# Fitting a nanobody to an Mrr domain protein

An arginine sits between a phenylalanine and a proline on one of the target's loops, offering a positive charge amid nonpolar rings. The target is a restriction endonuclease type IV Mrr domain-containing protein from Alphaproteobacteria, possibly just one domain of it, and the binder is a nanobody. All structures and binding effects described here are computed, and none has been measured.

Target sequence: MSGFGSGFGPGFGPGFQRGDEAPPALLLQSLVTAGSHVSEGARIVAVTVPWLAIVGEIARDPDFLFHFAEAPRKFEEFIAGAYEEAGYEVVLTPQSGDRGRDVIASKDGFGSVRILDQVKAYSPGRLVGHDELRAMLGVLAGDQNASKAVITTTSAFRPGVLTSPEFTKFMPYRMELKDGPALLTWLAELRKPKAPQ

Starting nanobody: DVQLVESGGGLVQPGGSLRLSCVASGFTFSNYWMGWVRQAPGKGLEWVSDIDGSTGTDYADSVKGRFAISRDNAKNTLYLQMNRLKPEDTAVYYCARGELYSGTIDYAGQGTQVTVSS

Predicted starting complex, target first:
Amino acid sequence: MSGFGSGFGPGFGPGFQRGDEAPPALLLQSLVTAGSHVSEGARIVAVTVPWLAIVGEIARDPDFLFHFAEAPRKFEEFIAGAYEEAGYEVVLTPQSGDRGRDVIASKDGFGSVRILDQVKAYSPGRLVGHDELRAMLGVLAGDQNASKAVITTTSAFRPGVLTSPEFTKFMPYRMELKDGPALLTWLAELRKPKAPQ
Amino acid sequence: DVQLVESGGGLVQPGGSLRLSCVASGFTFSNYWMGWVRQAPGKGLEWVSDIDGSTGTDYADSVKGRFAISRDNAKNTLYLQMNRLKPEDTAVYYCARGELYSGTIDYAGQGTQVTVSS
């Protein structure tokens, strides 16, 4: 079966080099600036210079994403920053007292939306599976105002999850799965100049 | 230099068992999720099972309860224990390495034939 790898793109990226050293210095810095607190957490008002630097590092070397496994809360901050850069009003929930939502992103007005994102900063080769998706469907069902549930991971989703009618019947409008490539695509779109309004 | 070499296929009667092995080389085995896909005569590729670098496994409904995927990271080897085989399980079985960033496959071996027939 030689066609799988060769049929889906040029070459292969370098494997993740496992290290025993501390997280990169960028992951020791605050990635977002918090403003006021609300009942669901801290309102995010801006990204930081370290956040922008991480986007640059990821563009140069996508394997940087896997360093978030050493600092999962920083991945939550990073994703919150991405929603802020995309123009959402963002709440970063507390690390303790987990309700299956790490980032809440909303827009008011005509066609208002409320997105619940759960992030998973996994090591290479660890997959997000059925239990995580079922939990997120429960979260979506329990929030009357939620428009969409999102699970965002540095790694990937199990193949069986992507084909199961249990989950696919909610996709893409009520449930969305962002793996590493989807995240890279999103970050690239965020960095494009916006057209004048 | 990624290589995946399957073995353990053969001819077996319905209800029988086989154990497939796949020896991997050229990459850090434990960092990759791995899987088995199969291709029955005249059909497309079908996902059978996968195992992540930790302990997580998953199976297609058609094989759940009959097949067991496992790995030995120290030996760079992936296994598929196939029990209660049915004629419908007849296929070429491929060992597959998962892509680091997605749920897609970036390498597959040459395959091993499994034939379930009276």

Numbering runs sequentially along each chain, with no antibody scheme applied. That arginine is the target's Arg158, and in the starting design it forms salt bridges with the nanobody's Asp50 and Asp52. The nanobody also meets the target's loop from Pro124 to Leu127, a helical patch around Phe66, and Phe4 near the N-terminus. Each trial alters the working design, meaning the best so far, and is compared with it.

Trial 1. G53S, in the nanobody's second binding loop (CDR2), is predicted to stabilize the complex greatly. Glycine makes only a backbone hydrogen bond to the target's Gly125. Serine keeps that bond, rests against Gly125 and adds side-chain hydrogen bonds to the backbone of Pro124, Gly125 and Arg126. A small hydroxyl group seems well suited to this stretch of exposed main chain. Ser53 joins the working design.

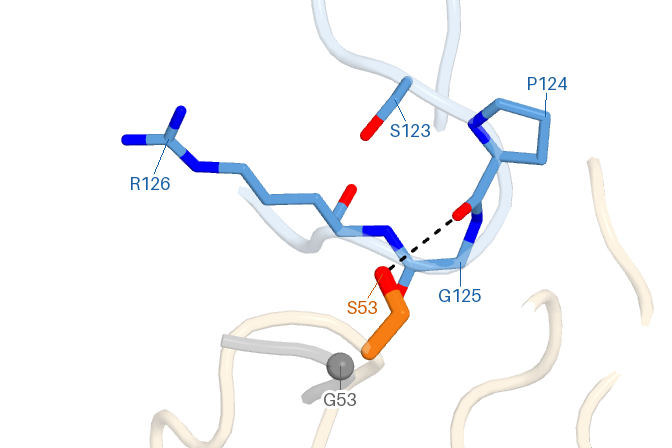
G53S beside the target's Pro124, Gly125 and Arg126, with the old side chain in gray, the new one in orange and target residues in blue. Dashes in these pictures mark polar contacts in a single prediction; the description keeps to bonds found in a majority of the models.

Trial 2. With Y32F, in CDR1, predicted stability is about the same. Either ring only grazes the target's Gly125, so the tyrosine hydroxyl appears to contribute little. The working design keeps Tyr32.

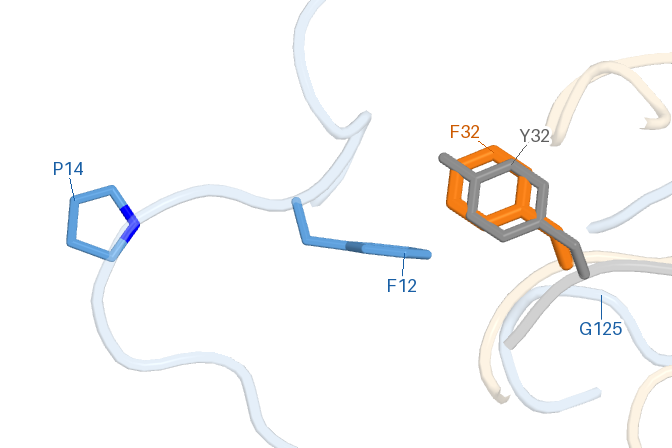
Y32F with the target's Phe12, Pro14 and Gly125.

Trial 3. Y101N, in CDR3, leaves the modelled complex about as stable as before. Tyrosine lies against the target's Pro62, Asp63, Phe66 and Pro181 and hydrogen bonds to Asp63. Asparagine retains only the Pro181 contact, and the nanobody's Asn31 loses its bond to the backbone of the target's Phe16. The contacts do not explain why these losses cost so little. Tyr101 stays.

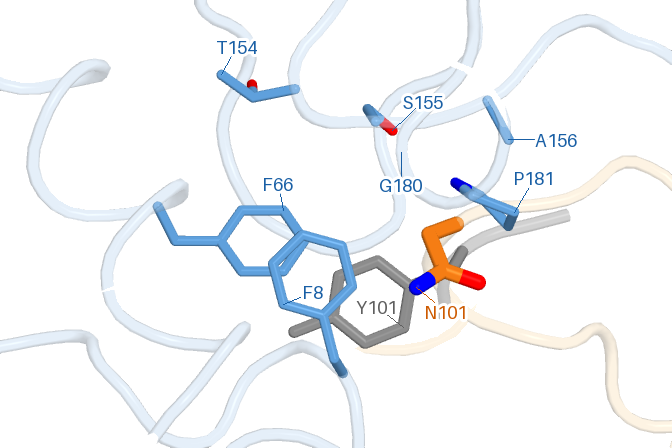
Y101N with the target's Phe66, Thr154 and Pro181.

Trial 4. D50Y, at the base of CDR2, is predicted to destabilize the complex severely. Aspartate pairs with the target's Arg158 and touches Pro159, whereas the tyrosine variant cannot be placed on the target with confidence. Losing the charge, adding a bulky ring, or both could be responsible. Asp50 is retained.

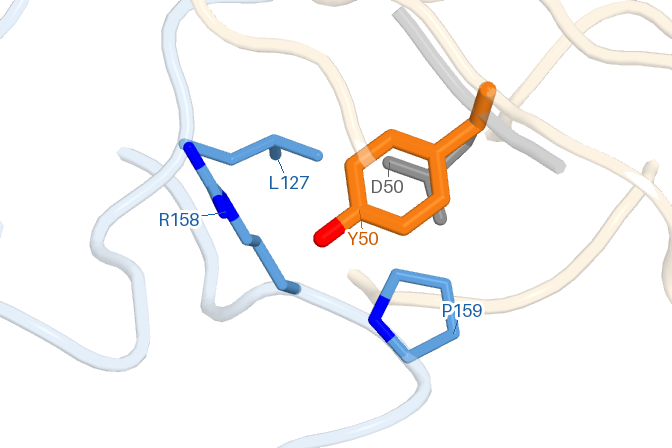
D50Y near the target's Leu127, Arg158 and Pro159.

Trial 5. The CDR3 substitution G103M brings a large predicted destabilization. Glycine just brushes the target's Ala156, Phe157 and Pro159, while methionine presses against Phe157, Arg158, Pro159 and Leu162. Elsewhere, despite some new packing, the nanobody's Asp58 loses a hydrogen bond to the target's His130, and its Tyr101 leaves the target's Pro62. The long side chain may act as a wedge where the two proteins need to sit close. Gly103 remains.

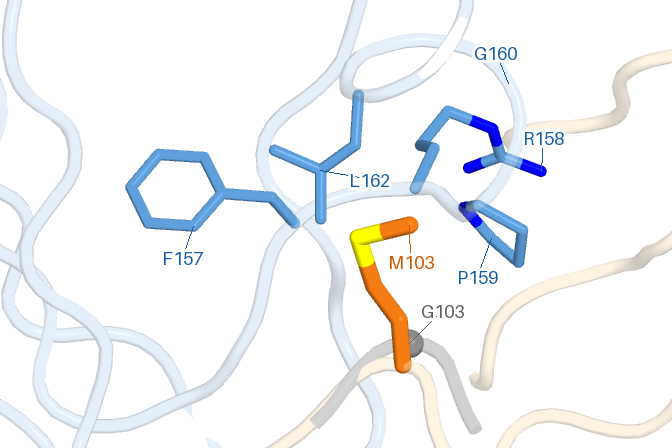
G103M with the target's Phe157, Arg158, Pro159 and Leu162.

Trial 6. T28N, in CDR1, is predicted to be neutral. Threonine and asparagine each hydrogen bond to the backbone of the target's Pro14, so one small polar side chain apparently stands in for the other. The substitution is not carried forward.

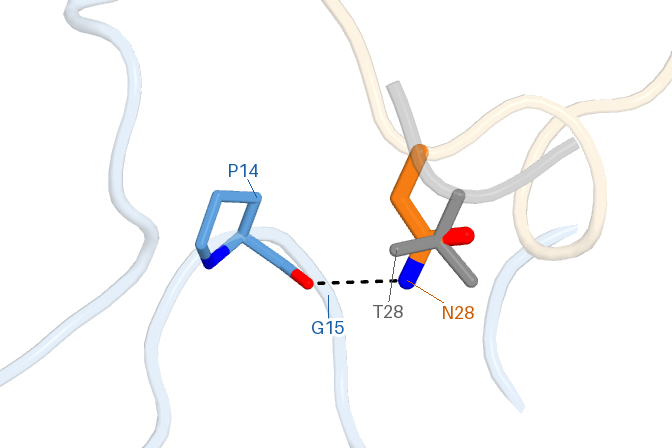
T28N beside the target's Pro14 and Gly15.

Trial 7. Y101H is predicted to stabilize the complex. Like tyrosine, histidine contacts the target's Pro62 and Phe66 and hydrogen bonds to the Asp63 side chain. It gives up the other contacts with Asp63 and Pro181, but reaches Leu65 and bonds to the backbone of Thr154. Separately, the nanobody's Asp50 slips off the target's Pro159. A compact ring with two nitrogens may better match this mix of polar and nonpolar groups. His101 enters the working design.

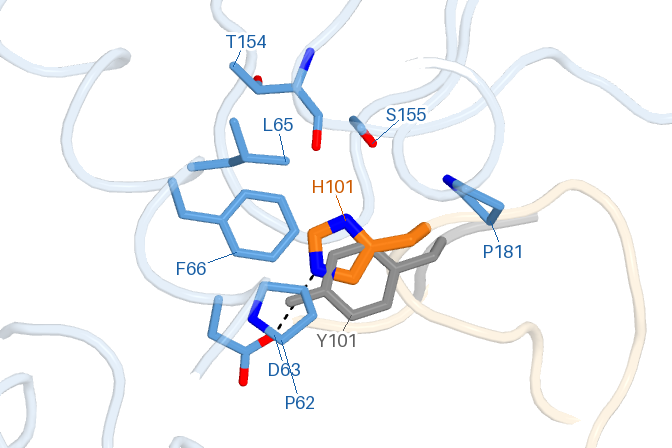
Y101H among the target's Pro62, Asp63, Leu65, Phe66 and Thr154.

Trial 8. D52L, in CDR2, strongly destabilizes the modelled complex. Aspartate forms a salt bridge with the target's Arg158, bonds to the backbone of Leu127 and lies against Arg126 and Leu127, tying two target loops together. The leucine variant has no reliable predicted arrangement, probably because a hydrocarbon side chain can supply neither polar interaction. Asp52 is kept.

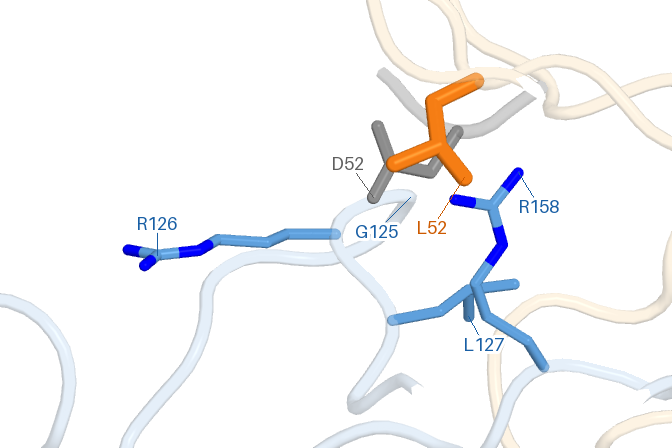
D52L with the target's Arg126, Leu127 and Arg158.

Trial 9. S53D is predicted to destabilize the complex. Aspartate keeps the main-chain bond to the target's Gly125 and touches Gly125 and Arg126, but serine's side-chain hydrogen bonds vanish, and the nanobody's Ser54 loses contact with Arg126. A likely reason is that a carboxylate cannot donate a hydrogen bond to backbone carbonyls as a hydroxyl can. Ser53 stays.

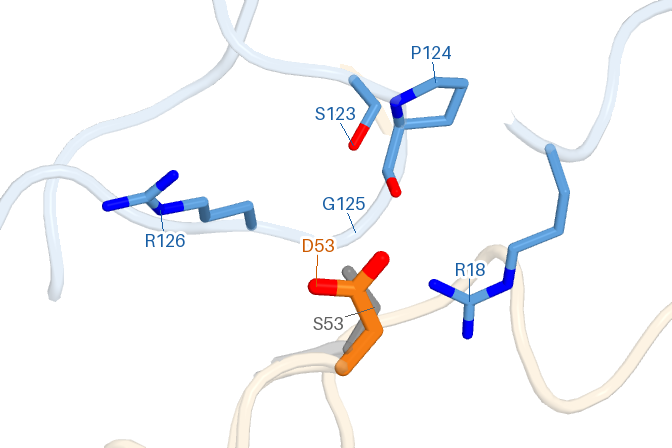
S53D near the target's Arg18, Pro124, Gly125 and Arg126.

Trial 10. For I51P, the prediction is a much less stable complex. Isoleucine only skims the target's Arg158, yet the proline variant yields no trustworthy placement. Proline restricts the backbone and lacks an amide hydrogen, so it may distort the strand that presents the nanobody's Asp50 and Asp52. The working design keeps Ile51.

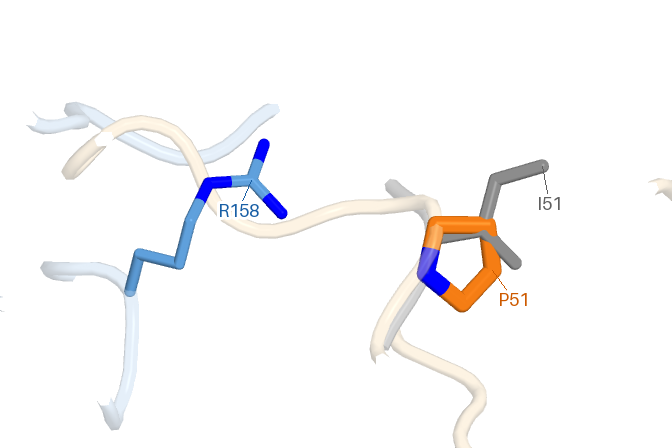
I51P laid onto the earlier design's pose, with the target's Arg158.

Trial 11. S53T makes no appreciable difference to predicted stability. Threonine reproduces serine's hydrogen bonds to the target's Pro124, Gly125 and Arg126, supporting the idea that the hydroxyl is what matters. Elsewhere, the nanobody gains packing through Trp33, Trp47 and Asp50, while Asn31 and His101 lose some contacts. Serine is retained.

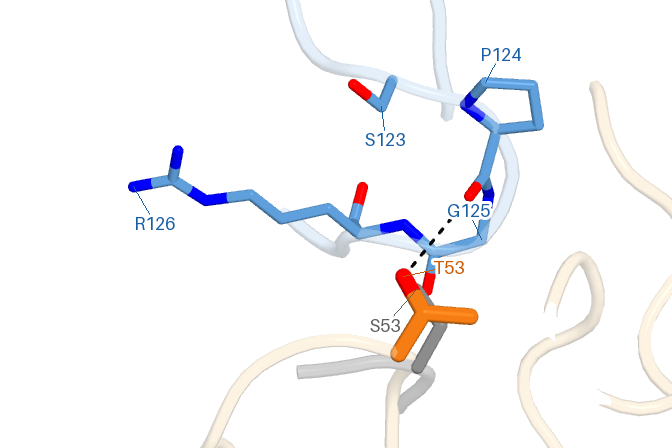
S53T beside the target's Ser123 through Arg126.

Trial 12. S102T and I105F, made together in CDR3, are predicted to stabilize the complex. Ser102 hardly reaches the target's Ala156 and Asp179, whereas threonine settles against Pro181. Ile105 has no lasting target contact, whereas phenylalanine meets the target's Phe4 and Phe8. The nanobody also shifts, bringing its Trp33 onto the target's Gly125 and its Trp47 and Asp50 onto Pro159. Added nonpolar contact plausibly helps, though neither substitution can be credited alone. Both are carried forward.

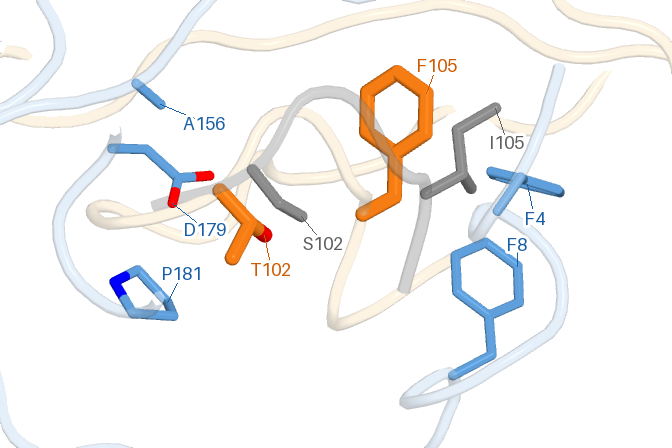
S102T and I105F with the target's Phe4, Phe8, Ala156, Asp179 and Pro181.

Trial 13. S53Y destabilizes the computed complex. Tyrosine leans on the target's Arg18, Gly125 and Arg126 but lacks serine's side-chain bonds to the loop. The nanobody moves, its Asp52 losing both the Arg158 salt bridge and the Leu127 hydrogen bond, and its Ser54 parting from Arg126. Tyrosine's hydroxyl presumably sits too far out, on too large a ring, to replace serine's. Ser53 remains.

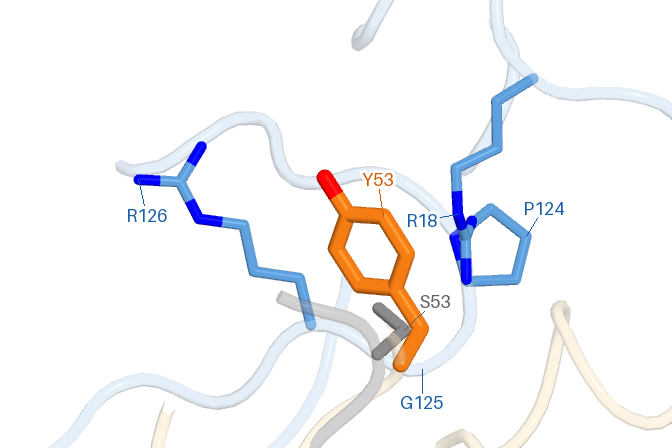
S53Y with the target's Arg18, Pro124, Gly125 and Arg126.

Trial 14. Y107A, at the end of CDR3, is predicted to leave stability essentially unchanged. Tyrosine lies along the target's Gly9 and Pro10 and bonds to the backbone of Gly11. Alanine makes no persistent contact, and the nanobody repositions. This glycine-rich stretch of the target may be flexible enough that holding it there is worth little. Tyr107 is kept.

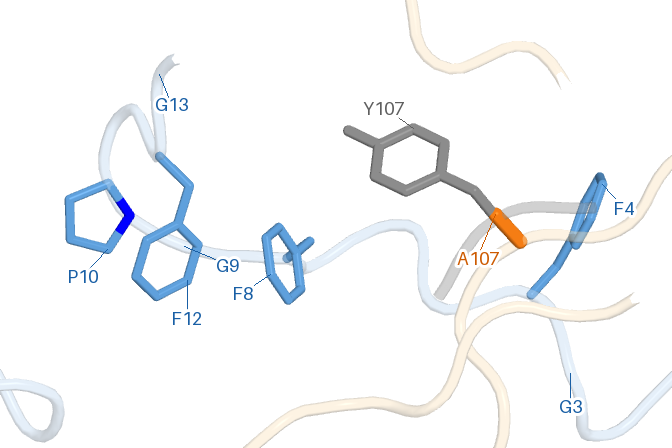
Y107A near the target's Phe8, Gly9, Pro10 and Phe12.

Trial 15. Combining W33N in CDR1 with G103V in CDR3 is predicted to destabilize the complex greatly. Trp33 covers the target's Gly125, Leu127 and Pro159, and Gly103 lightly touches the loop around Phe157. The variant cannot be positioned with any certainty. Removing a broad ring could leave a gap, and valine could crowd the loop as methionine seems to, but the two effects cannot be separated. Neither substitution is adopted.

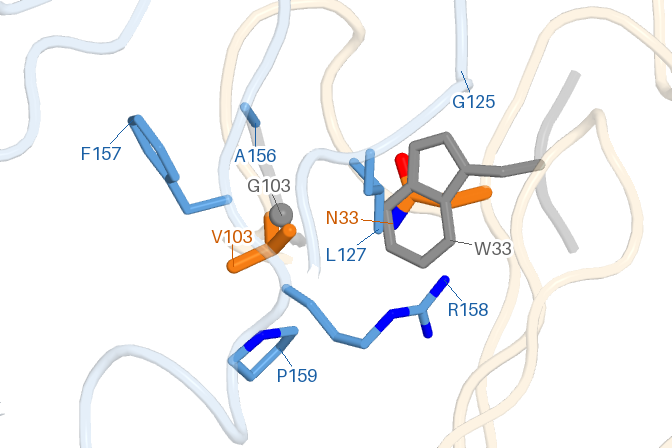
W33N and G103V with the target's Gly125, Leu127 and Ala156 through Pro159.

The best design overall is the one from trial 12. It carries G53S, Y101H, S102T and I105F, its interface is modelled with confidence, and it is predicted to form a far more stable complex than the starting nanobody.

Final nanobody: DVQLVESGGGLVQPGGSLRLSCVASGFTFSNYWMGWVRQAPGKGLEWVSDIDSSTGTDYADSVKGRFAISRDNAKNTLYLQMNRLKPEDTAVYYCARGELHTGTFDYAGQGTQVTVSS

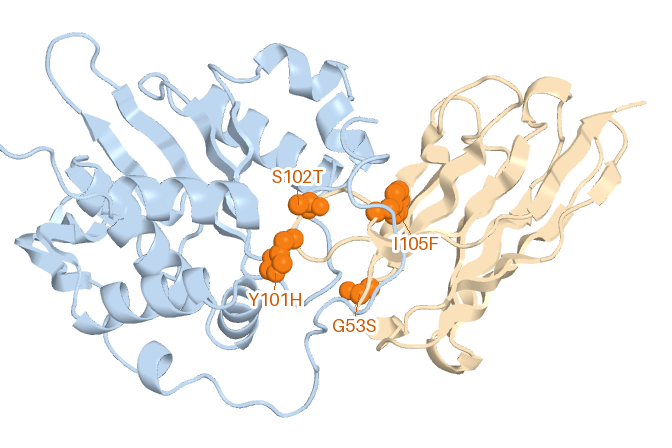
The whole final complex, with the target in pale blue, the nanobody in pale orange and the side chains that differ from the start as orange spheres.

Against this target, the predictions favor a binder that holds Arg158 and the neighboring Pro124 to Leu127 loop together. On the nanobody, that means aspartates at positions 50 and 52 to pair with the arginine, and serine or threonine at 53 to bond with the loop's backbone. Trp33 spans both target loops, although its contribution is never tested alone.

In CDR3, the predictions prefer histidine to tyrosine at 101, facing the target's Asp63 and Phe66. They also favor Thr102 and Phe105 as a pair, the first against the target's Pro181 and the second against Phe4 and Phe8. Nanobody positions 28, 32 and 107 tolerate the substitutions tried.

The changes to avoid, by these predictions, are hydrophobic replacements for Asp50 or Asp52, a proline between them, and aspartate or tyrosine at 53. Position 103 appears best left as glycine, since a long side chain there touches more of the target yet gives a much less stable modelled complex.